User: The target is purine nucleoside phosphorylase from Chloroflexota.

Target sequence: MFGAGPGRGGGWVAQADAMVTDQPDTPLTMRFADCTPVLFYDPVKGVIGMAHAGWRGTVNGIAARVVGVMQRAFGCRPADIQAAIGPSIGPDRYQVGEEVVDAVMRYFGTTDGLIRRDPRDGTAYLNLWEANRRDLERAGVEDIEVAGLCTATRTDEFFSHRAEKGRTGRFGAVLSL

Starting minibinder: QKKYKLYILDLDYEPDSTETFYIPRFGGVKFKVTIKGNKATVEILEAESEVEVKASYDPEEKTLEIEVIQ

The predicted pose of the binder on its target:
Amino acid sequence: MFGAGPGRGGGWVAQADAMVTDQPDTPLTMRFADCTPVLFYDPVKGVIGMAHAGWRGTVNGIAARVVGVMQRAFGCRPADIQAAIGPSIGPDRYQVGEEVVDAVMRYFGTTDGLIRRDPRDGTAYLNLWEANRRDLERAGVEDIEVAGLCTATRTDEFFSHRAEKGRTGRFGAVLSL
Amino acid sequence: QKKYKLYILDLDYEPDSTETFYIPRFGGVKFKVTIKGNKATVEILEAESEVEVKASYDPEEKTLEIEVIQ
């Protein structure tokens, strides 16, 4: 069934990181567990997008790239785009290694507000919410909503959601025109 | 002429990848897209009506454009 990103068994290769369309009755559907959902809507051009932003996608600019497709393929103006960053693992729980810290520095030019370190042992934590918000802001998006709900610390709410979806630690998002 | 257009971005594209799609428009269309190098090819697996499915792949943007036309 279409509506979920690619990523199938039997010789399948990597799932899609994002999808964009302007067609009505074409739901965009993705399943999320430990990555950040980013949703896009341009009400002027009638365009929707959805991105699956883990740390790798985030530091490779997946959010800004979706804005770019909306601009080039559909004529969207970034200032008309409404973006939402959905529930996902939060900055208090998303521990990352130094290779990720280095990638954040390379892409954003700073770790301020993006990487927090435990003063006792230097363990680094990544704020995927702020990283994606900043990427959208740099791409010219002005209307950005961040849910601010950590799926790793809200397991009583997301546990029931996971059971209904049949996968541990996953939930779905649907966006349609 | 009715068209359905979708753009798909995949940062981790691998050569010779194959993806299967189902679109619930036009009475239902199931098709397979194979990306080999810079070229996308389409095989229609199931269709209830006469449709044309086109795909093109941009390796620099790692973006797949799909059109379904009735």
């Amino acid at each position: 069934m279409f509506g979920a990103g690619p990523g199938r068994g039997g010789g399948w290769v990597a799932q899609a990181d994002a999808m964009v369309t302007d067609q009505p009755d074409t739901p965009l559907t993705m399943r999320f567990a430990d990555c950040t959902p980013v949703l896009f809507y341009d009400p002027v051009k009638g365009v929707i997008g959805m991105a699956h932003a883990g740390w790798r996608g985030t530091v490779n600019g997946i959010a800004a790239r979706v804005v770019g497709v909306m601009q080039r393929a559909f004529g969207c103006r970034p200032a008309d785009i409404q973006a939402a960053i959905g529930p996902s693992i939060g900055p208090d729980r998303y521990q990352v290694g130094e290779e990720v810290v280095d990638a954040v520095m390379r892409y954003f030019g700073t770790t301020d507000g993006l990487i927090r370190r435990d003063p006792r042992d230097g363990t680094a934590y990544l704020n995927l919410w702020e990283a994606n918000r900043r990427d959208l802001e740099r791409a010219g998006v002005e209307d950005i909503e961040v849910a601010g709900l950590c799926t790793a610390t809200r397991t009583d709410e997301f546990f029931s959601h996971r059971a209904e979806k049949g996968r541990t630690g996953r939930f779905g998002a649907v966006l349609s025109l | 002429q009715k068209k359905y257009k979708l753009y798909i971005l995949d940062l981790d594209y691998e050569p010779d990848s194959t993806e299967t799609f189902y679109i619930p428009r036009f009475g239902g269309v199931k098709f397979k897209v194979t990306i080999k190098g810079n070229k996308a090819t389409v095989e229609i697996l199931e269709a209830e009506s006469e449709v044309e499915v086109k795909a093109s792949y941009d390796p620099e943007e790692k973006t797949l454009e799909i059109e379904v036309i009735q």

All structures and outcomes here are model predictions, untested by experiment. What does the binder swap Leu9Lys do?

Advisor: Predicted affinity is lower. In the parent, Leu9 on the first strand pairs its backbone with target Asp17 and Ala18, while its side chain nestles against Ala18, Ile62, Arg65 and Val69. The variant has no reliable placement, but a positive charge probably suits this largely hydrophobic patch poorly.

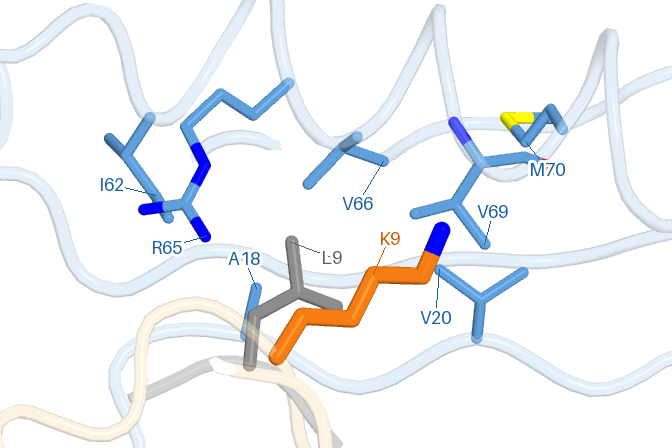
Leu9Lys overlaid on the parent's pose near target Ala18, Ile62 and Val69, with the old side chain gray, the new one orange and target residues blue. The close-ups each come from a single predicted structure, whose polar contacts are dashed; the text counts only contacts that most of the models share.

User: What about Tyr4Pro, Ile8Lys and Leu9Tyr together?

Advisor: The calculation disfavors them. All three positions lie on the first strand, where Tyr4 rests against target Gln23 and Thr26, and Ile8 against Ala16. Proline could disrupt the strand and tyrosine could crowd Leu9's site, but no dependable pose shows what happens.

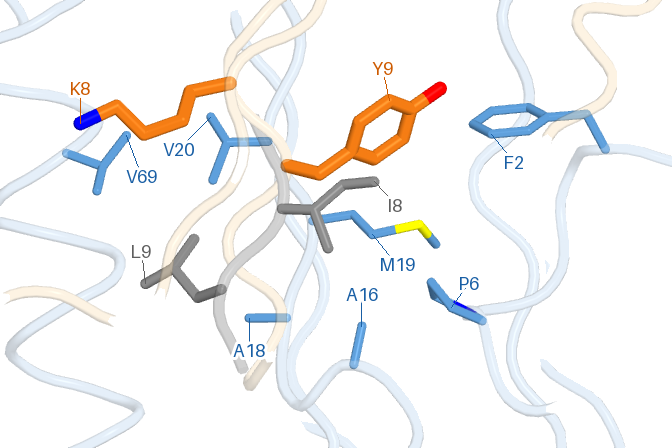
Leu9Tyr and Ile8Lys overlaid on the parent's pose near target Ala16, Ala18 and Val69.

User: And Leu9Ala, Glu19Gln and Ile23Thr?

Advisor: This variant has lower predicted affinity. Its docking is uncertain. Binder Glu19 and Ile23, on the second strand, have no stable target contacts in the parent, so losing leucine's hydrophobic bulk is a plausible cause, though not an isolated one.

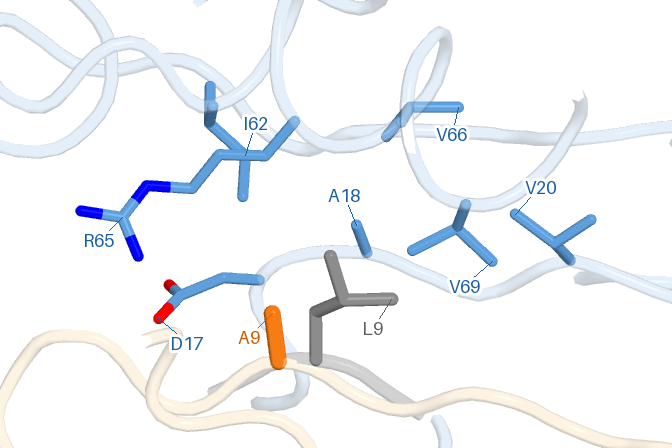
Leu9Ala beside target Ala18, Ile62 and Val69.

User: How does Tyr4Phe fare?

Advisor: Predicted affinity is essentially unchanged, and the parent stays. Phenylalanine meets target Gln23 and Thr26 just as tyrosine does, suggesting that the hydroxyl adds little in this pose.

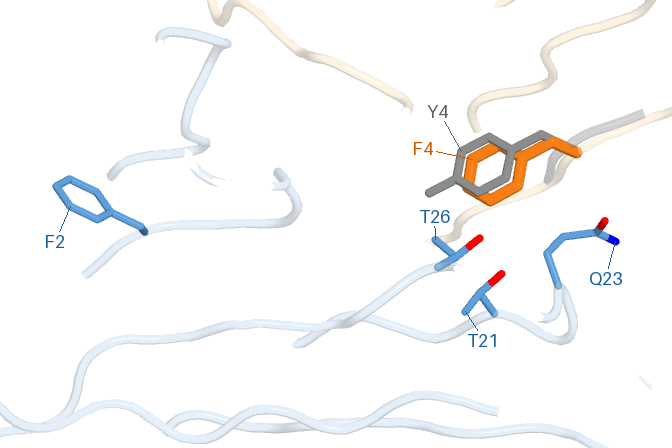
Tyr4Phe beside target Gln23 and Thr26.

User: What happens with Leu6Ala, Leu11Arg and Arg25His?

Advisor: They are disfavored by the calculation. In the parent, Leu6 touches target Met19, and Arg25 grazes target Pro24, Asp25 and Thr26. The binder's loop residue Leu11 lies against target Asp17, Gly57, Asn60, Ile62 and Arg65. Alanine may sacrifice packing and the new arginine may repel Arg65, but the variant cannot be placed reliably.

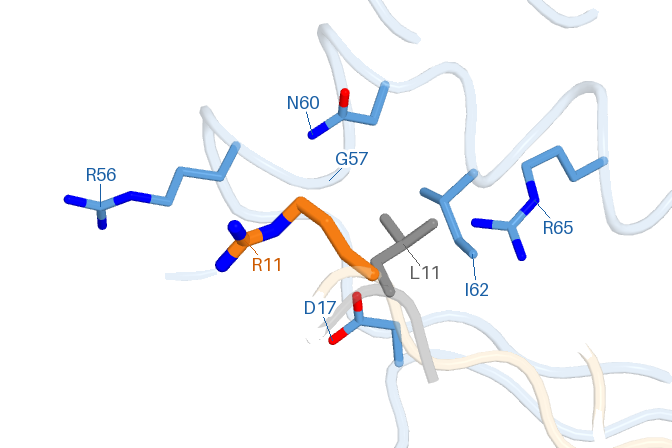
Leu11Arg among target Asp17, Ile62 and Arg65.

User: How about Leu9Arg, Thr18Phe and Tyr22Phe?

Advisor: Predicted affinity falls. No convincing pose emerges. The parent's second-strand Thr18 and Tyr22 make no lasting target contact, so suspicion falls on the charge replacing Leu9, consistent with the lysine result.

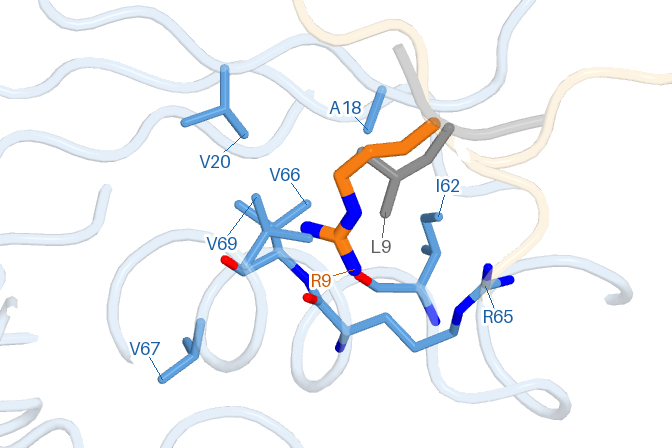
Leu9Arg overlaid on the parent's pose near target Ile62, Arg65 and Val69.

User: What do Ile8Trp, Glu19Arg and Glu61Lys do?

Advisor: They lower predicted affinity. In the parent, loop residue Glu61 forms a salt bridge with target Arg72 and a backbone hydrogen bond to Arg65. Lysine would bring a like charge toward those arginines, and tryptophan might crowd target Ala16. With the docking unresolved, either remains a guess.

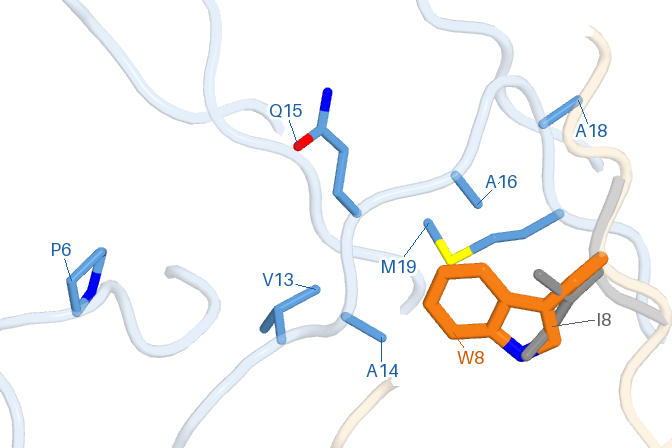
Ile8Trp near target Val13, Ala16 and Met19.

User: And Tyr7Ile, Ile8Asn and Leu9Glu?

Advisor: The calculation disfavors this combination. Binder Tyr7 pairs its backbone with target Val20 and lays its ring against Val69, Ala73 and Phe74. Removing that ring while making the next two positions polar probably strips away hydrophobic packing, although the variant yields no trustworthy pose.

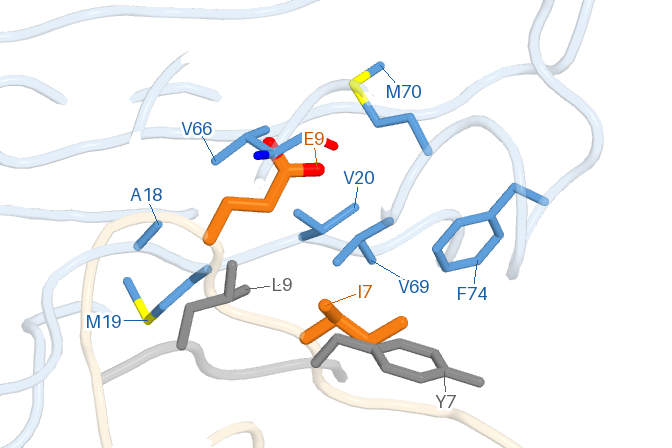
Leu9Glu and Tyr7Ile overlaid on the parent's pose near target Val20, Val69 and Phe74.

User: What about Leu6Pro, Glu19Thr and Phe21Leu?

Advisor: Predicted affinity is lower. Of these binder positions, only Leu6 steadily touches the target in the parent, at Met19. The new placement is uncertain, but proline lacks a backbone amide hydrogen and could distort the strand that pairs with the target.

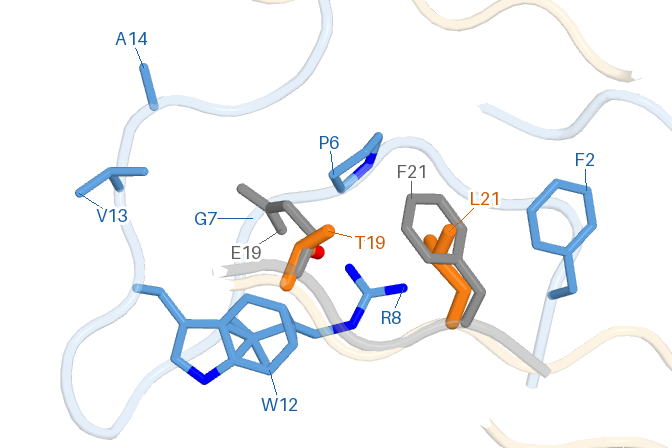
Glu19Thr and Phe21Leu overlaid on the parent's pose near target Trp12 and Val13.

User: What does Phe31Tyr do alone?

Advisor: It is strongly favored by the calculation, and this variant becomes the parent. Neither residue at this third-strand position steadily touches the target, yet the binder shifts. Its Tyr4 gains packing against target Asp22 and Pro24, and its Lys5 pairs backbones with Asp22. Binder Leu11 loses its hydrogen bond to target Asp17 and its packing there and at Gly57. The effect appears indirect, and the contacts do not explain how the added hydroxyl produces it.

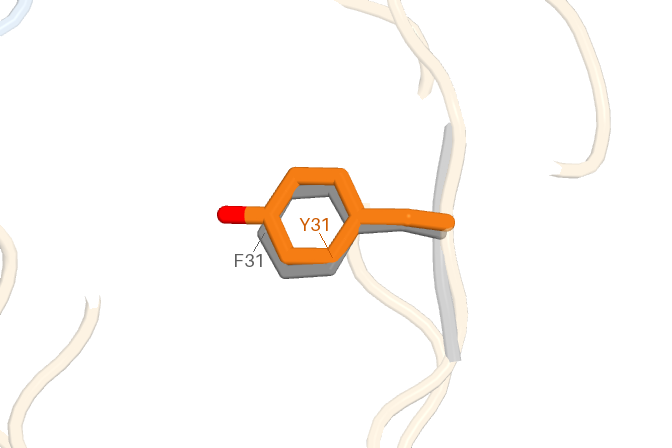
Phe31Tyr, with the old binder overlaid on the new pose and no target residue close enough to draw.

User: How does Leu11Val compare with that parent?

Advisor: Predicted affinity is much lower. Leucine and valine both merely brush target Gln15 and Ala16, while binder Leu6 loses its contact with target Met19. Valine branches close to the backbone and might alter the loop, but the local contacts do not account for so large a drop.

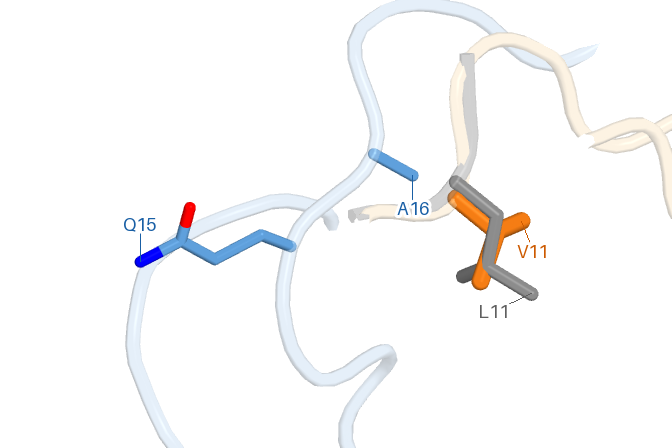
Leu11Val beside target Gln15 and Ala16.

User: And Asp10Phe, Tyr22Leu and Arg25Lys?

Advisor: Predicted affinity is higher, and all three swaps carry forward. Binder Asp10, on the first strand, forms a salt bridge with target Arg65 but sits near the like-charged Asp17. Phenylalanine instead lies against target Gln15 and Ala16, with a backbone hydrogen bond to Arg65. Binder Leu22 only grazes the target, and Lys25 makes no stable contact.

As the pose adjusts, binder Leu6 and Ile8 trade target Met19 for Phe2, Ile8 also meets Ala16, and binder Asp12 loses backbone pairing with target Gln15. Replacing charge repulsion with packing may help, but no swap can be credited alone.

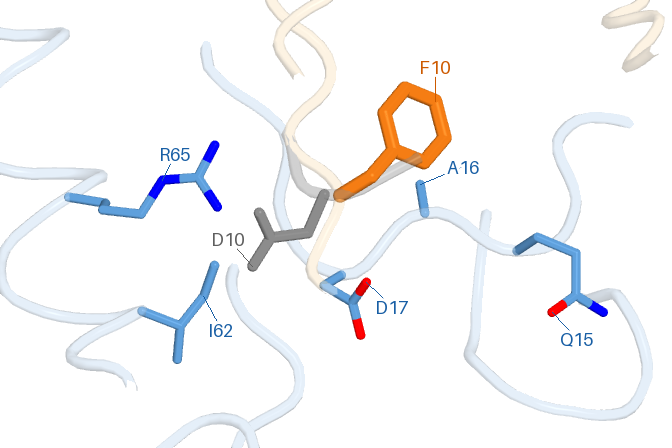
Asp10Phe near target Gln15, Ala16, Asp17 and Arg65.

User: What comes of Lys5Glu, Phe10Trp and Lys62Gln?

Advisor: The calculation disfavors them. Binder Glu5 keeps the backbone bonds to target Thr21 and Asp22 but loses lysine's hydrogen bond to the Ala73 backbone, which a carboxylate cannot donate. Binder Trp10 bonds to the backbone of target Gln15 but gives up Ala16 and Arg65. On the binder's sixth strand, Gln62 also loses a bond to Arg65.

Elsewhere, binder Leu6 and Ile8 leave target Phe2, and Leu11 trades target Gly57 for Ile62 and Arg65. The losses may together outweigh the gains.

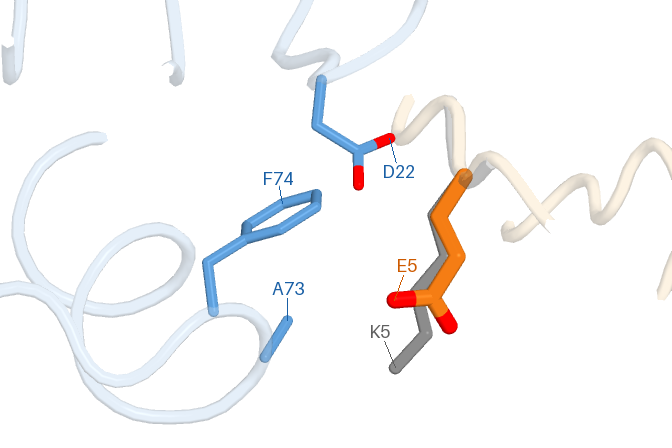
Lys5Glu near target Asp22, Ala73 and Phe74.

User: How about Leu11Tyr, Asp12Ala and Ile23Tyr?

Advisor: This set lowers predicted affinity. In the current parent, Leu11 touches target Asp17 and Gly57, and tyrosine extends that reach to Arg56 and Asn60. Binder position 12 only skims Asp17 either way. However, the pose moves, and binder positions 6, 8 and 23 all lose target Phe2, while Leu6 also leaves target Thr21. The added loop packing may not repay those losses.

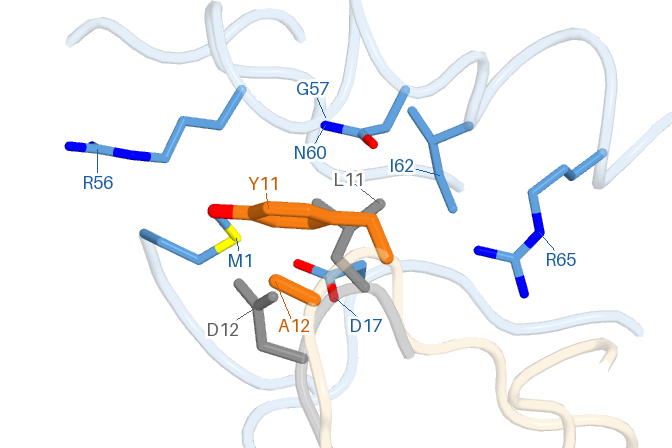
Leu11Tyr and Asp12Ala near target Asp17, Arg56, Gly57 and Asn60.

User: What about Pro24Thr, Ile35Leu and Ser56Glu?

Advisor: They are favored by the calculation and are kept. Binder Pro24, on the second strand, touches target Met1, whereas threonine lightly brushes the target loops around Gly9 and Asp25. Binder positions 35 and 56, on the third and fifth strands, have no stable target contact before or after.

In the shifted pose, binder Phe26 pairs backbones with target Asp25, binder Lys25 bonds to the backbone of target Pro24, and binder Ile8 regains target Met19, while packing against target Phe2 is lost. Removing proline may let the strand make these bonds, although that swap is not isolated.

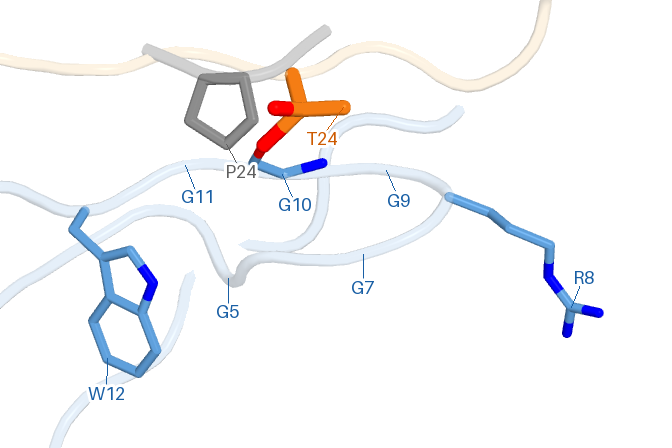
Pro24Thr near target Gly5, Gly9 and Gly10.

User: Which design is best overall?

Advisor: That variant, whose predicted affinity is far higher than the starting design's and whose interface is modelled with confidence. It carries Asp10Phe, Tyr22Leu, Pro24Thr, Arg25Lys, Phe31Tyr, Ile35Leu and Ser56Glu.

Final sequence: QKKYKLYILFLDYEPDSTETFLITKFGGVKYKVTLKGNKATVEILEAESEVEVKAEYDPEEKTLEIEVIQ

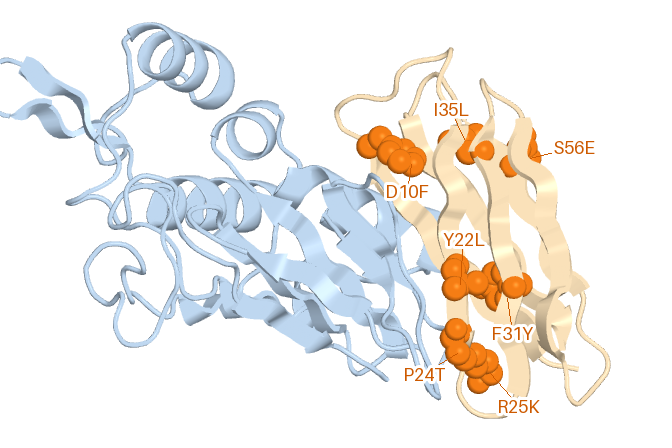
The final complex, with the target pale blue, the binder pale orange and side chains that differ from the start as orange spheres.

User: What does this target want from a binder?

Advisor: The predictions favor a strand that pairs with the target's backbone, through binder Lys5, Tyr7 and Leu9. Position 9 suits an aliphatic side chain against target Ile62, Val66 and Val69, and position 7 an aromatic ring against Ala73 and Phe74. Position 5 supplies a hydrogen bond donor to target Ala73, while position 4 accepts tyrosine or phenylalanine, at least in the starting pose.

Around that strand, the best design sets hydrophobic Ile8 against target Val13 and Met19, and Phe10 against Gln15 and Ala16. Binder Lys25 and Phe26 engage target Asp25 through a salt bridge and backbone pairing, and binder residues 61 to 63 hydrogen-bond to target Arg65. Binder Tyr31 gives the only gain traced to a single swap, despite lacking steady target contact.

The predictions argue against lysine at binder position 9 and valine in place of Leu11. With less certainty, because the swaps come in groups, they also discourage other replacements of Leu9, proline in the first strand, and charge reversal at Lys5 or Glu61.